Q: The target is the bacterial HicB-like antitoxin of toxin-antitoxin system domain-containing protein.

Target sequence: MAIILKERATALTAIVEPSDGKYVIVCPELDLAAEGDTLEAAFEDLIEMAIDYAEQYMEEYDRFSQSPNRAAHAPFIQAIHAMGSKEHVKTLFT

Starting minibinder: SIKRLAEYFNTAVEVSEPFLEKIVARLRRDPNIEVFVVKEGPDVYHIITKDKRGRYQGIPVSDFLLPQ

Here is the predicted structure of the unmutated complex.
Amino acid sequence: MAIILKERATALTAIVEPSDGKYVIVCPELDLAAEGDTLEAAFEDLIEMAIDYAEQYMEEYDRFSQSPNRAAHAPFIQAIHAMGSKEHVKTLFT
Amino acid sequence: SIKRLAEYFNTAVEVSEPFLEKIVARLRRDPNIEVFVVKEGPDVYHIITKDKRGRYQGIPVSDFLLPQ
Repeated sequence: MAIILKERATALTAIVEPSDGKYVIVCPELDLAAEGDTLEAAFEDLIEMAIDYAEQYMEEYDRFSQSPNRAAHAPFIQAIHAMGSKEHVKTLFT
Repeated sequence: SIKRLAEYFNTAVEVSEPFLEKIVARLRRDPNIEVFVVKEGPDVYHIITKDKRGRYQGIPVSDFLLPQ
């Protein structure tokens, strides 16, 4: 049997919430969400937020990773940081 | 809706109402964000910020546990 193990512990969720002619996409693993006029715009903003947050997190990793509410973000942050590009980061979302 | 975001986020804060008011006042010093509070129960709240680009963040209690 072939073992097809992915970085499933670092898989991110994108939940779509339509709202008043706009879209809100929620990433509960990182406690982030983004609103946009189209689904694509909202998702691009969410990805940009995640990348920006990961960069900030890595700059102060010891502080953020030891914070009780933010510690759970760390595996996802490391995965995002390792991907290095918006297109690769998109592949973390299911 | 903000209530729906609170349901997804893992940032519920157990704080007294006077302490919550201090947190919210501090956050509202930033004119570039809007601050929302969702009450989940007695002394249990979610704090959510929204910026001008429509970007939302759940604010964890740990941000405010440092000495003032």

A: Every structure and binding outcome here is predicted, not measured.

Q: Is the interaction with the target likely to be reinforced by the binder mutations L5A/R55E?

A: No, likely badly undermined, with no reliable bound pose. L5, in the first helix, originally rests on target V26, while R55, in the third strand, forms salt bridges with target D45 and E48. Alanine offers less nonpolar surface and glutamate would face like charges, so either could be responsible. The start remains the working design.

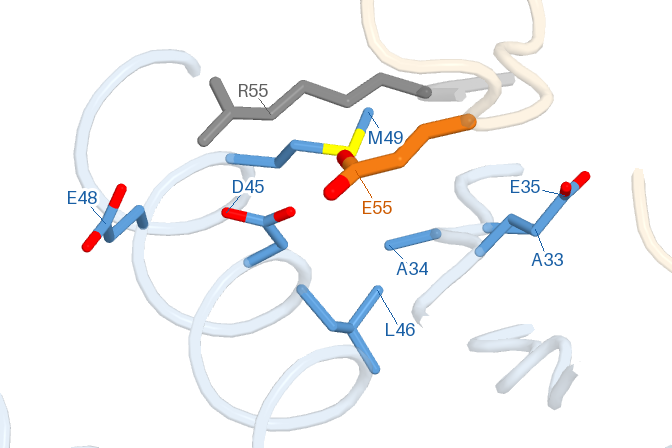
R55E is overlaid on the earlier pose near target D45, E48 and M49, with the old side chain gray, the new one orange and target residues blue. Only one of the repeated predictions is pictured each time, with dashes for its possible hydrogen bonds; a bond that most other predictions lack is treated as absent in the text.

Q: Is F9R/T11I a help, a hindrance, or neither?

A: A major predicted hindrance, leaving no dependable pose. Both positions lie in a binder loop, where F9 contacts target V26, D31 and L32, and T11 meets D31. Arginine probably suits that partly nonpolar patch poorly, though isoleucine may contribute.

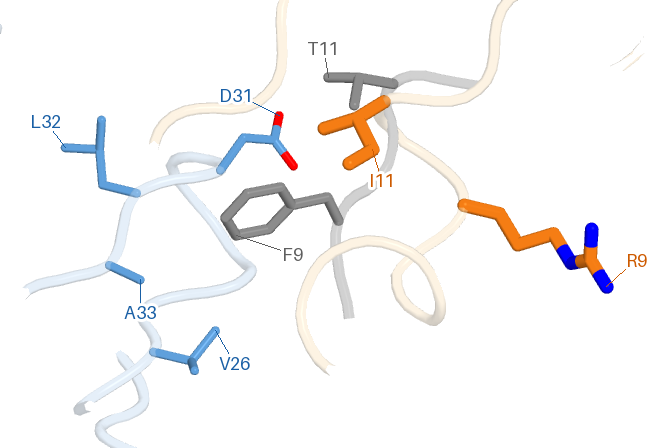
F9R/T11I is overlaid on the earlier pose beside target V26, D31 and L32.

Q: Is Y8M/R55Y predicted to strengthen or weaken binding?

A: Predicted to weaken it. In the first helix, M8 keeps tyrosine's packing against target I15, E17 and V26 but loses its hydrogen bond to E17. Y55 still touches target D45 and M49, but the salt bridges to D45 and E48 vanish, including those from binder R53. Packing alone apparently cannot compensate.

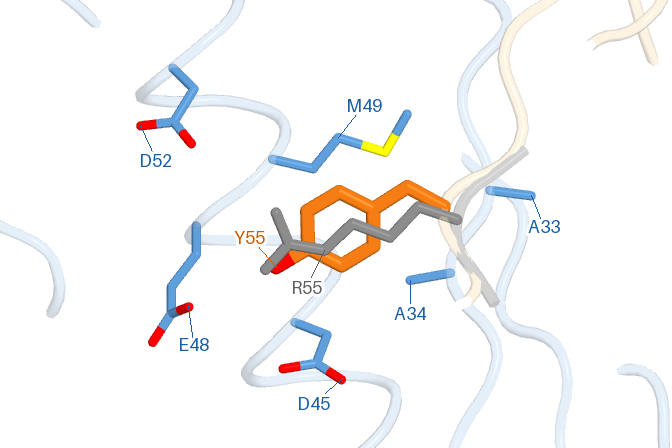
R55Y is shown with target D45, E48 and M49.

Q: For R4K, which way does binding move?

A: No real change is predicted. In the first helix, R4 forms a salt bridge with target E17, while lysine merely rests against it. That bridge seems dispensable, though the working design keeps R4.

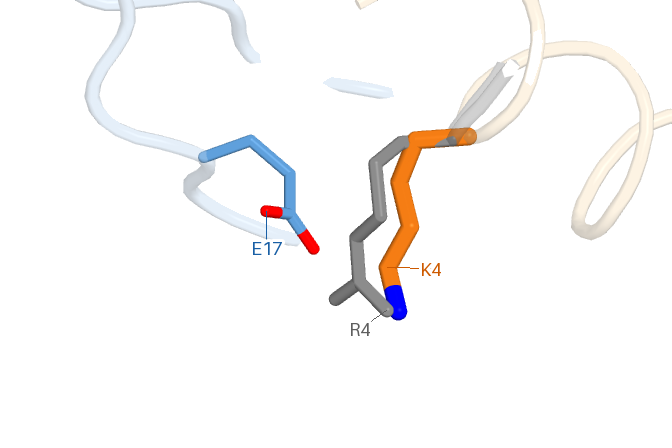
R4K appears beside target E17.

Q: Is L5M/Y56R likely to reinforce the interaction?

A: No, likely left as is, so neither is kept. M5 reaches target V24 as well as V26. On the third strand, R56 retains the backbone bond to target A33 and replaces tyrosine's hydrogen bond to target E35 with a salt bridge. However, binder K50 and G54 lose their links to E35, so gains and losses may cancel.

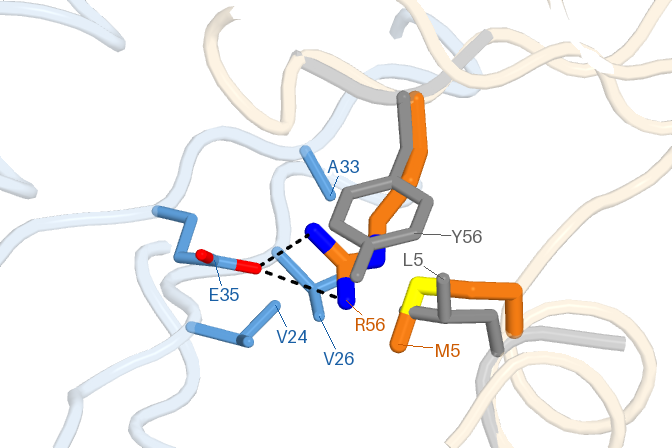
L5M/Y56R is shown among target V24, V26, A33 and E35.

Q: What is your verdict on N10Y/Y56L?

A: A predicted hindrance. Loop residue N10 hydrogen bonds to the backbone of target P28, whereas tyrosine only leans on that proline. L56 contacts target A33 and A34 but has no hydroxyl for E35. The binder's backbone bonds survive at both positions, pointing to the lost side-chain bonds as a possible cause.

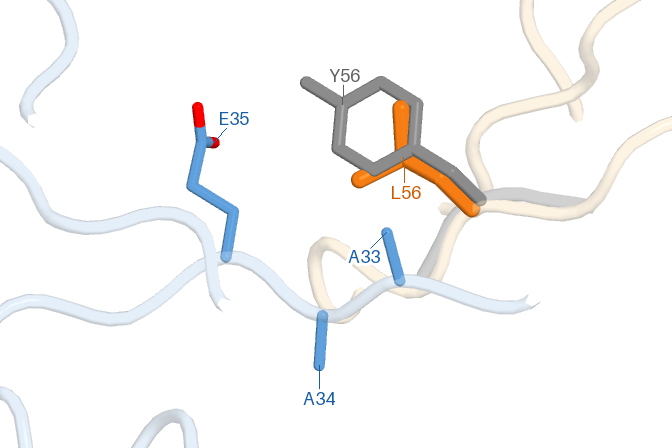
Y56L is shown against target A33, A34 and E35.

Q: Should L5V/F9Y strengthen or weaken binding?

A: It is predicted to weaken it greatly. The shorter V5 only grazes target V24, V26 and A33. Y9 keeps phenylalanine's packing and adds a hydrogen bond to the backbone of target A33. Looser helix packing or the cost of burying a hydroxyl could outweigh that bond.

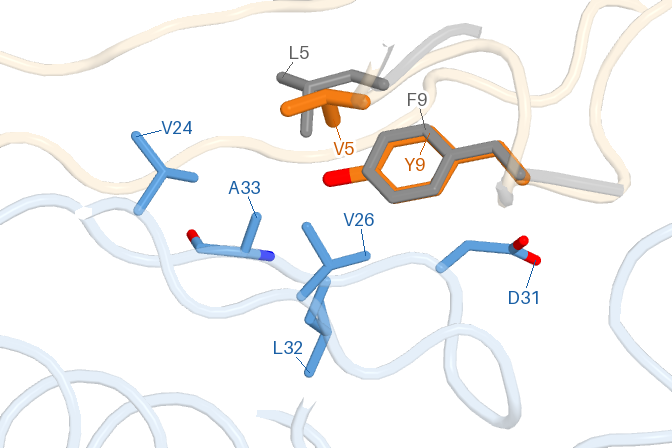
L5V/F9Y appears with target V24, V26, D31, L32 and A33.

Q: In which direction does N10G/G58D take binding?

A: Downward: predicted binding deteriorates. G10 has no side chain to bond with target P28. On the third strand, D58 keeps the backbone bond to target D31 but brings a negative charge beside it, which is probably unfavorable. Binder Q57 also loses contact with target L32.

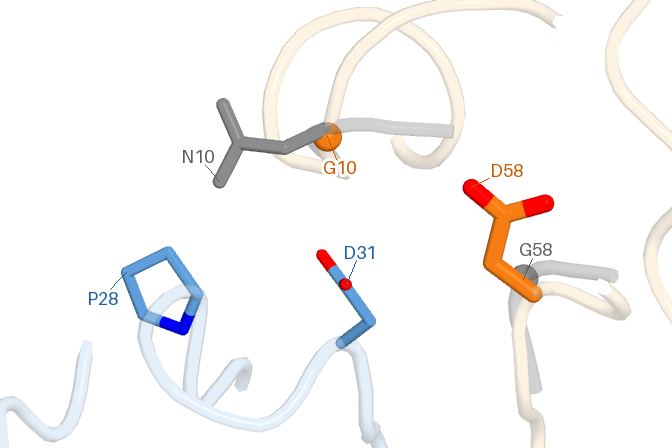
N10G/G58D is shown with target P28 and D31.

Q: Is the interaction likely to be reinforced by Y8W?

A: No, likely unchanged, so Y8 stays. Tryptophan still covers target I15 and V26 and hydrogen bonds to E17, while some packing shifts from E17 to target P28. The larger ring seems to offer no net advantage.

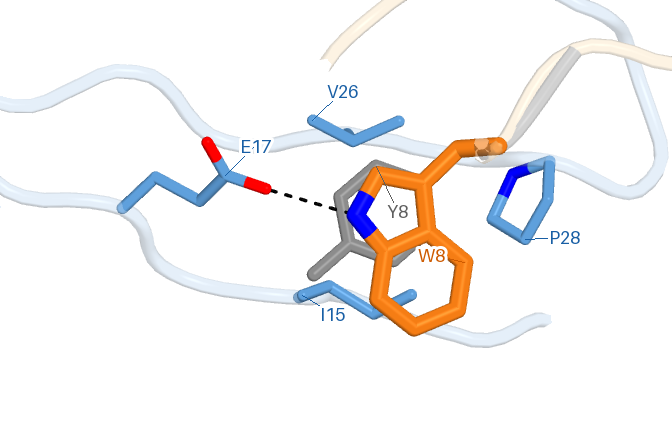
Y8W appears beside target I15, E17, V26 and P28.

Q: Would V13Q help, hinder, or do neither?

A: It is predicted to help, and joins the working design. V13, in a loop, has no consistent target contact, while glutamine just brushes target N69. A longer polar side chain may suit this edge, though so faint a contact hardly explains the gain.

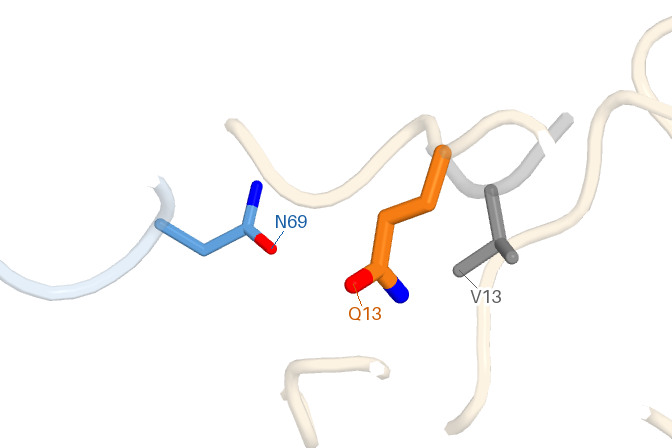
V13Q is shown near target N69.

Q: Is the F9Q/P60D mutant expected to bind more strongly or more weakly?

A: Far more weakly, by prediction. In the working design, F9 contacts target V26, D31, L32 and A33; glutamine engages only D31. Binder N10 loses its bond to target P28, and G58 its bond to D31. Loop residue D60 keeps proline's contacts with target N69 and R70 and bonds to S67, but this and other gains apparently cannot replace the ring.

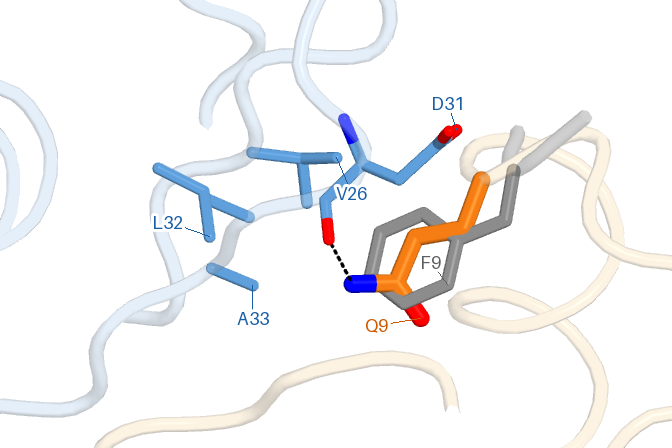
F9Q appears with target V26, D31, L32 and A33.

Q: What is the direction of any change with L5M/F9K?

A: Steeply downward in the prediction. K9 finds no lasting target contact, and M5 shifts from target V26 to D31 and L32, where the ring normally sits. Binder Y8 lets go of target E17, and N10 of target D31. Since M5 is tolerated alongside Y56R, lysine is the likelier cause.

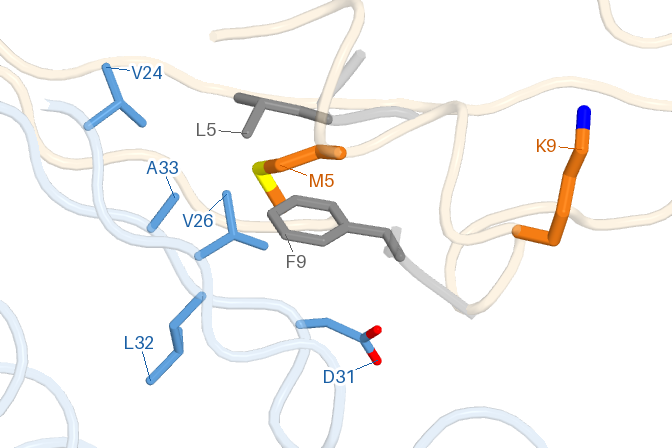
L5M/F9K is shown among target V26, D31 and L32.

Q: Is Y8D/R53A likely to reinforce the interaction?

A: No, likely severely undermined, and the binder cannot be placed with confidence. The mutant removes the ring lying on target I15, E17 and V26, along with the loop arginine that pairs with target D45 and E48. This comparison cannot separate those losses.

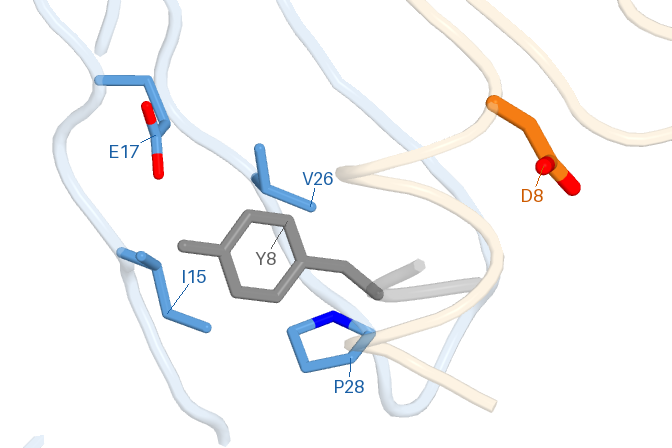
Y8D is overlaid on the earlier pose near target I15, E17 and V26.

Q: How do you judge F9D/Q68F: help, hindrance, or neither?

A: A large predicted hindrance. D9 gives up the ring's packing and puts a like charge near target D31, while binder Y56 loses its bond to target E35. At the binder's C terminus, F68 drops glutamine's faint contact with target R63. Position 9 probably matters more.

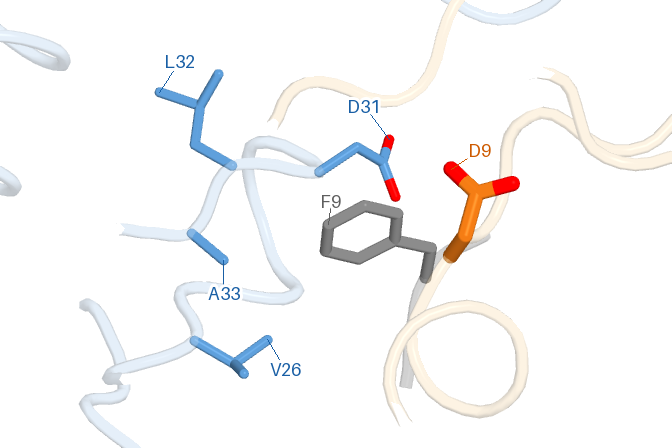
F9D is shown beside target V26, D31, L32 and A33.

Q: Is L5I/D43G predicted to strengthen or weaken binding?

A: Predicted to strengthen it, so both enter the working design. I5 sits against target V24 in place of leucine's V26. Binder loop position 43 has no stable target contact before or after. Isoleucine may fit better, or glycine may ease the loop and remove a charge unhelpful toward an acidic target; neither is isolated.

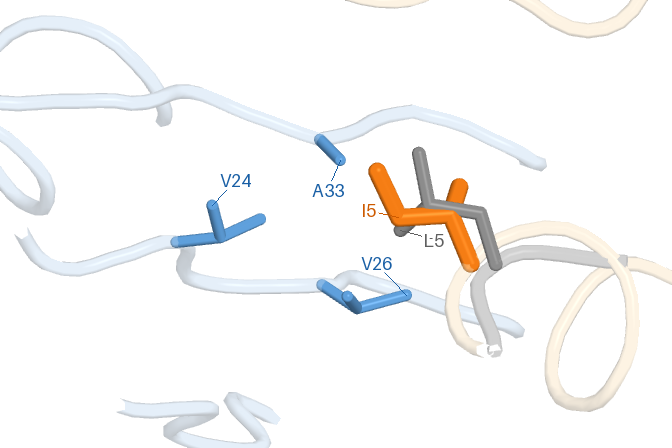
L5I appears with target V24, V26 and A33.

Q: Which way, if any, does T11S shift binding?

A: Neither way, by prediction. Without threonine's methyl group, serine only skims target D31, suggesting that this packing matters little. The working design keeps T11.

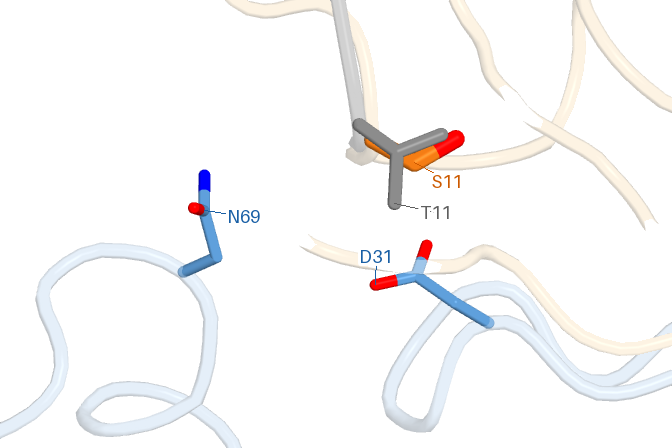
T11S is shown with target D31 and N69.

Q: Is the interaction likely to be reinforced by Y56K/Q57K?

A: No, likely heavily undermined, with no trustworthy pose. Y56 normally lies on target A33 and bonds to E35, while Q57 rests on target L32. Adjacent lysines may disturb that strand packing or crowd an already positive stretch of the binder.

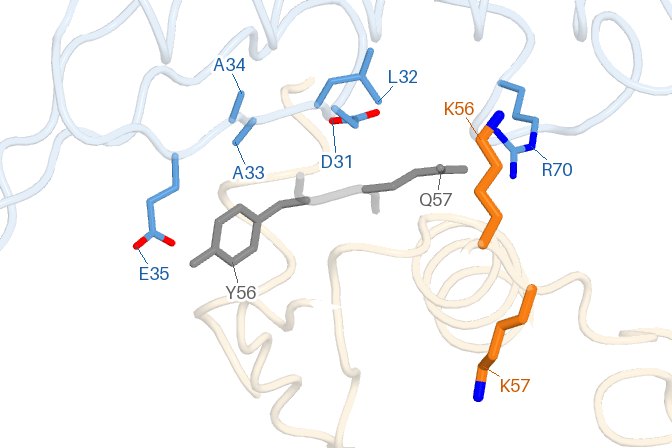
Y56K/Q57K is overlaid on the earlier pose along target L32, A33 and E35.

Q: Could you give me your verdict on Y8D/P67L?

A: A predicted help, and both are carried forward. The contacts do not explain it. D8 still touches target I15 and V26, but trades the hydrogen bond to E17 for a nearby like charge, and binder R4 loses its bridge to E17. Position 67, in the binder's third helix, has no steady contact either way. Leucine may favor that helix, but neither mutation can take sole credit.

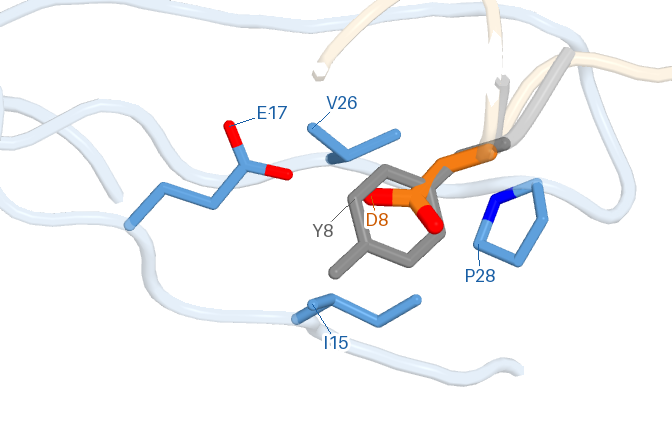
Y8D appears beside target I15, E17, V26 and P28.

Q: Would N10R strengthen or weaken binding?

A: Neither; predicted binding stays about the same, and N10 remains. Arginine keeps the backbone bond to target D31 and exchanges the hydrogen bond to target P28 for packing against P28 and E29, seemingly an even trade.

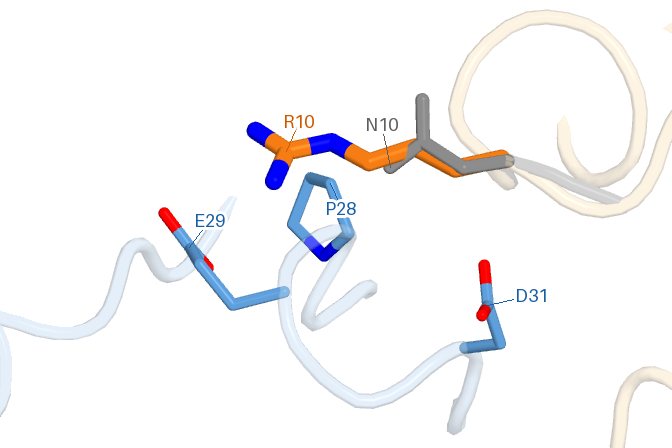
N10R is shown with target P28, E29 and D31.

Q: Which design ranks best overall?

A: The one carrying L5I/Y8D/V13Q/D43G/P67L. Its predicted binding is far better than the start's, and its interface is modelled with confidence.

Its sequence: SIKRIAEDFNTAQEVSEPFLEKIVARLRRDPNIEVFVVKEGPGVYHIITKDKRGRYQGIPVSDFLLLQ

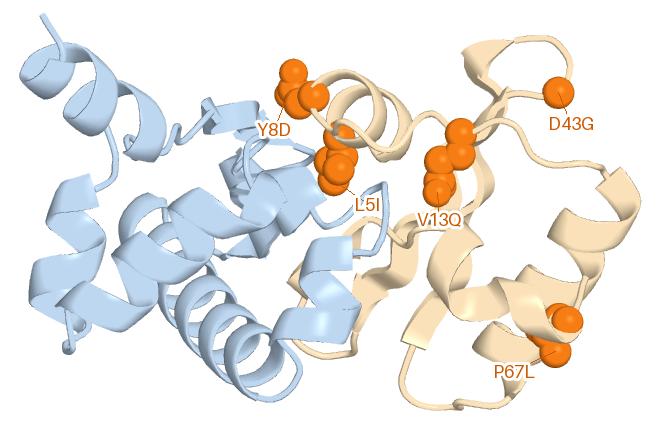
The whole final complex shows the target in pale blue and the binder in pale orange, with side chains that differ from the start as orange spheres.

Q: What does this target want from a binder?

A: The predictions favor a binder strand whose G54, Y56 and G58 pair backbone to backbone with target E35, A33 and D31. Beside it, they favor phenylalanine at position 9, covering target V26 and D31 through A33. Every mutant replacing it fares far worse, even with tyrosine, although each carries another mutation.

They also favor arginines at binder positions 53 and 55, facing D45 and E48 on the target's helix. Because Y8D is tolerated in the best design, R53A is the likelier problem in Y8D/R53A, though the backgrounds differ. Binder K50 pairs with target E35, while P60, S62 and D63 meet the target loop from S67 to R70.

Binder position 5 appears to suit a sizable nonpolar side chain, and position 13 prefers glutamine to valine. Positions 4, 8, 10 and 11 allow some variation. The predictions argue against polar or charged residues at 9 and, more tentatively, small ones at 5, acids at 55 or 58, and paired lysines at 56 and 57.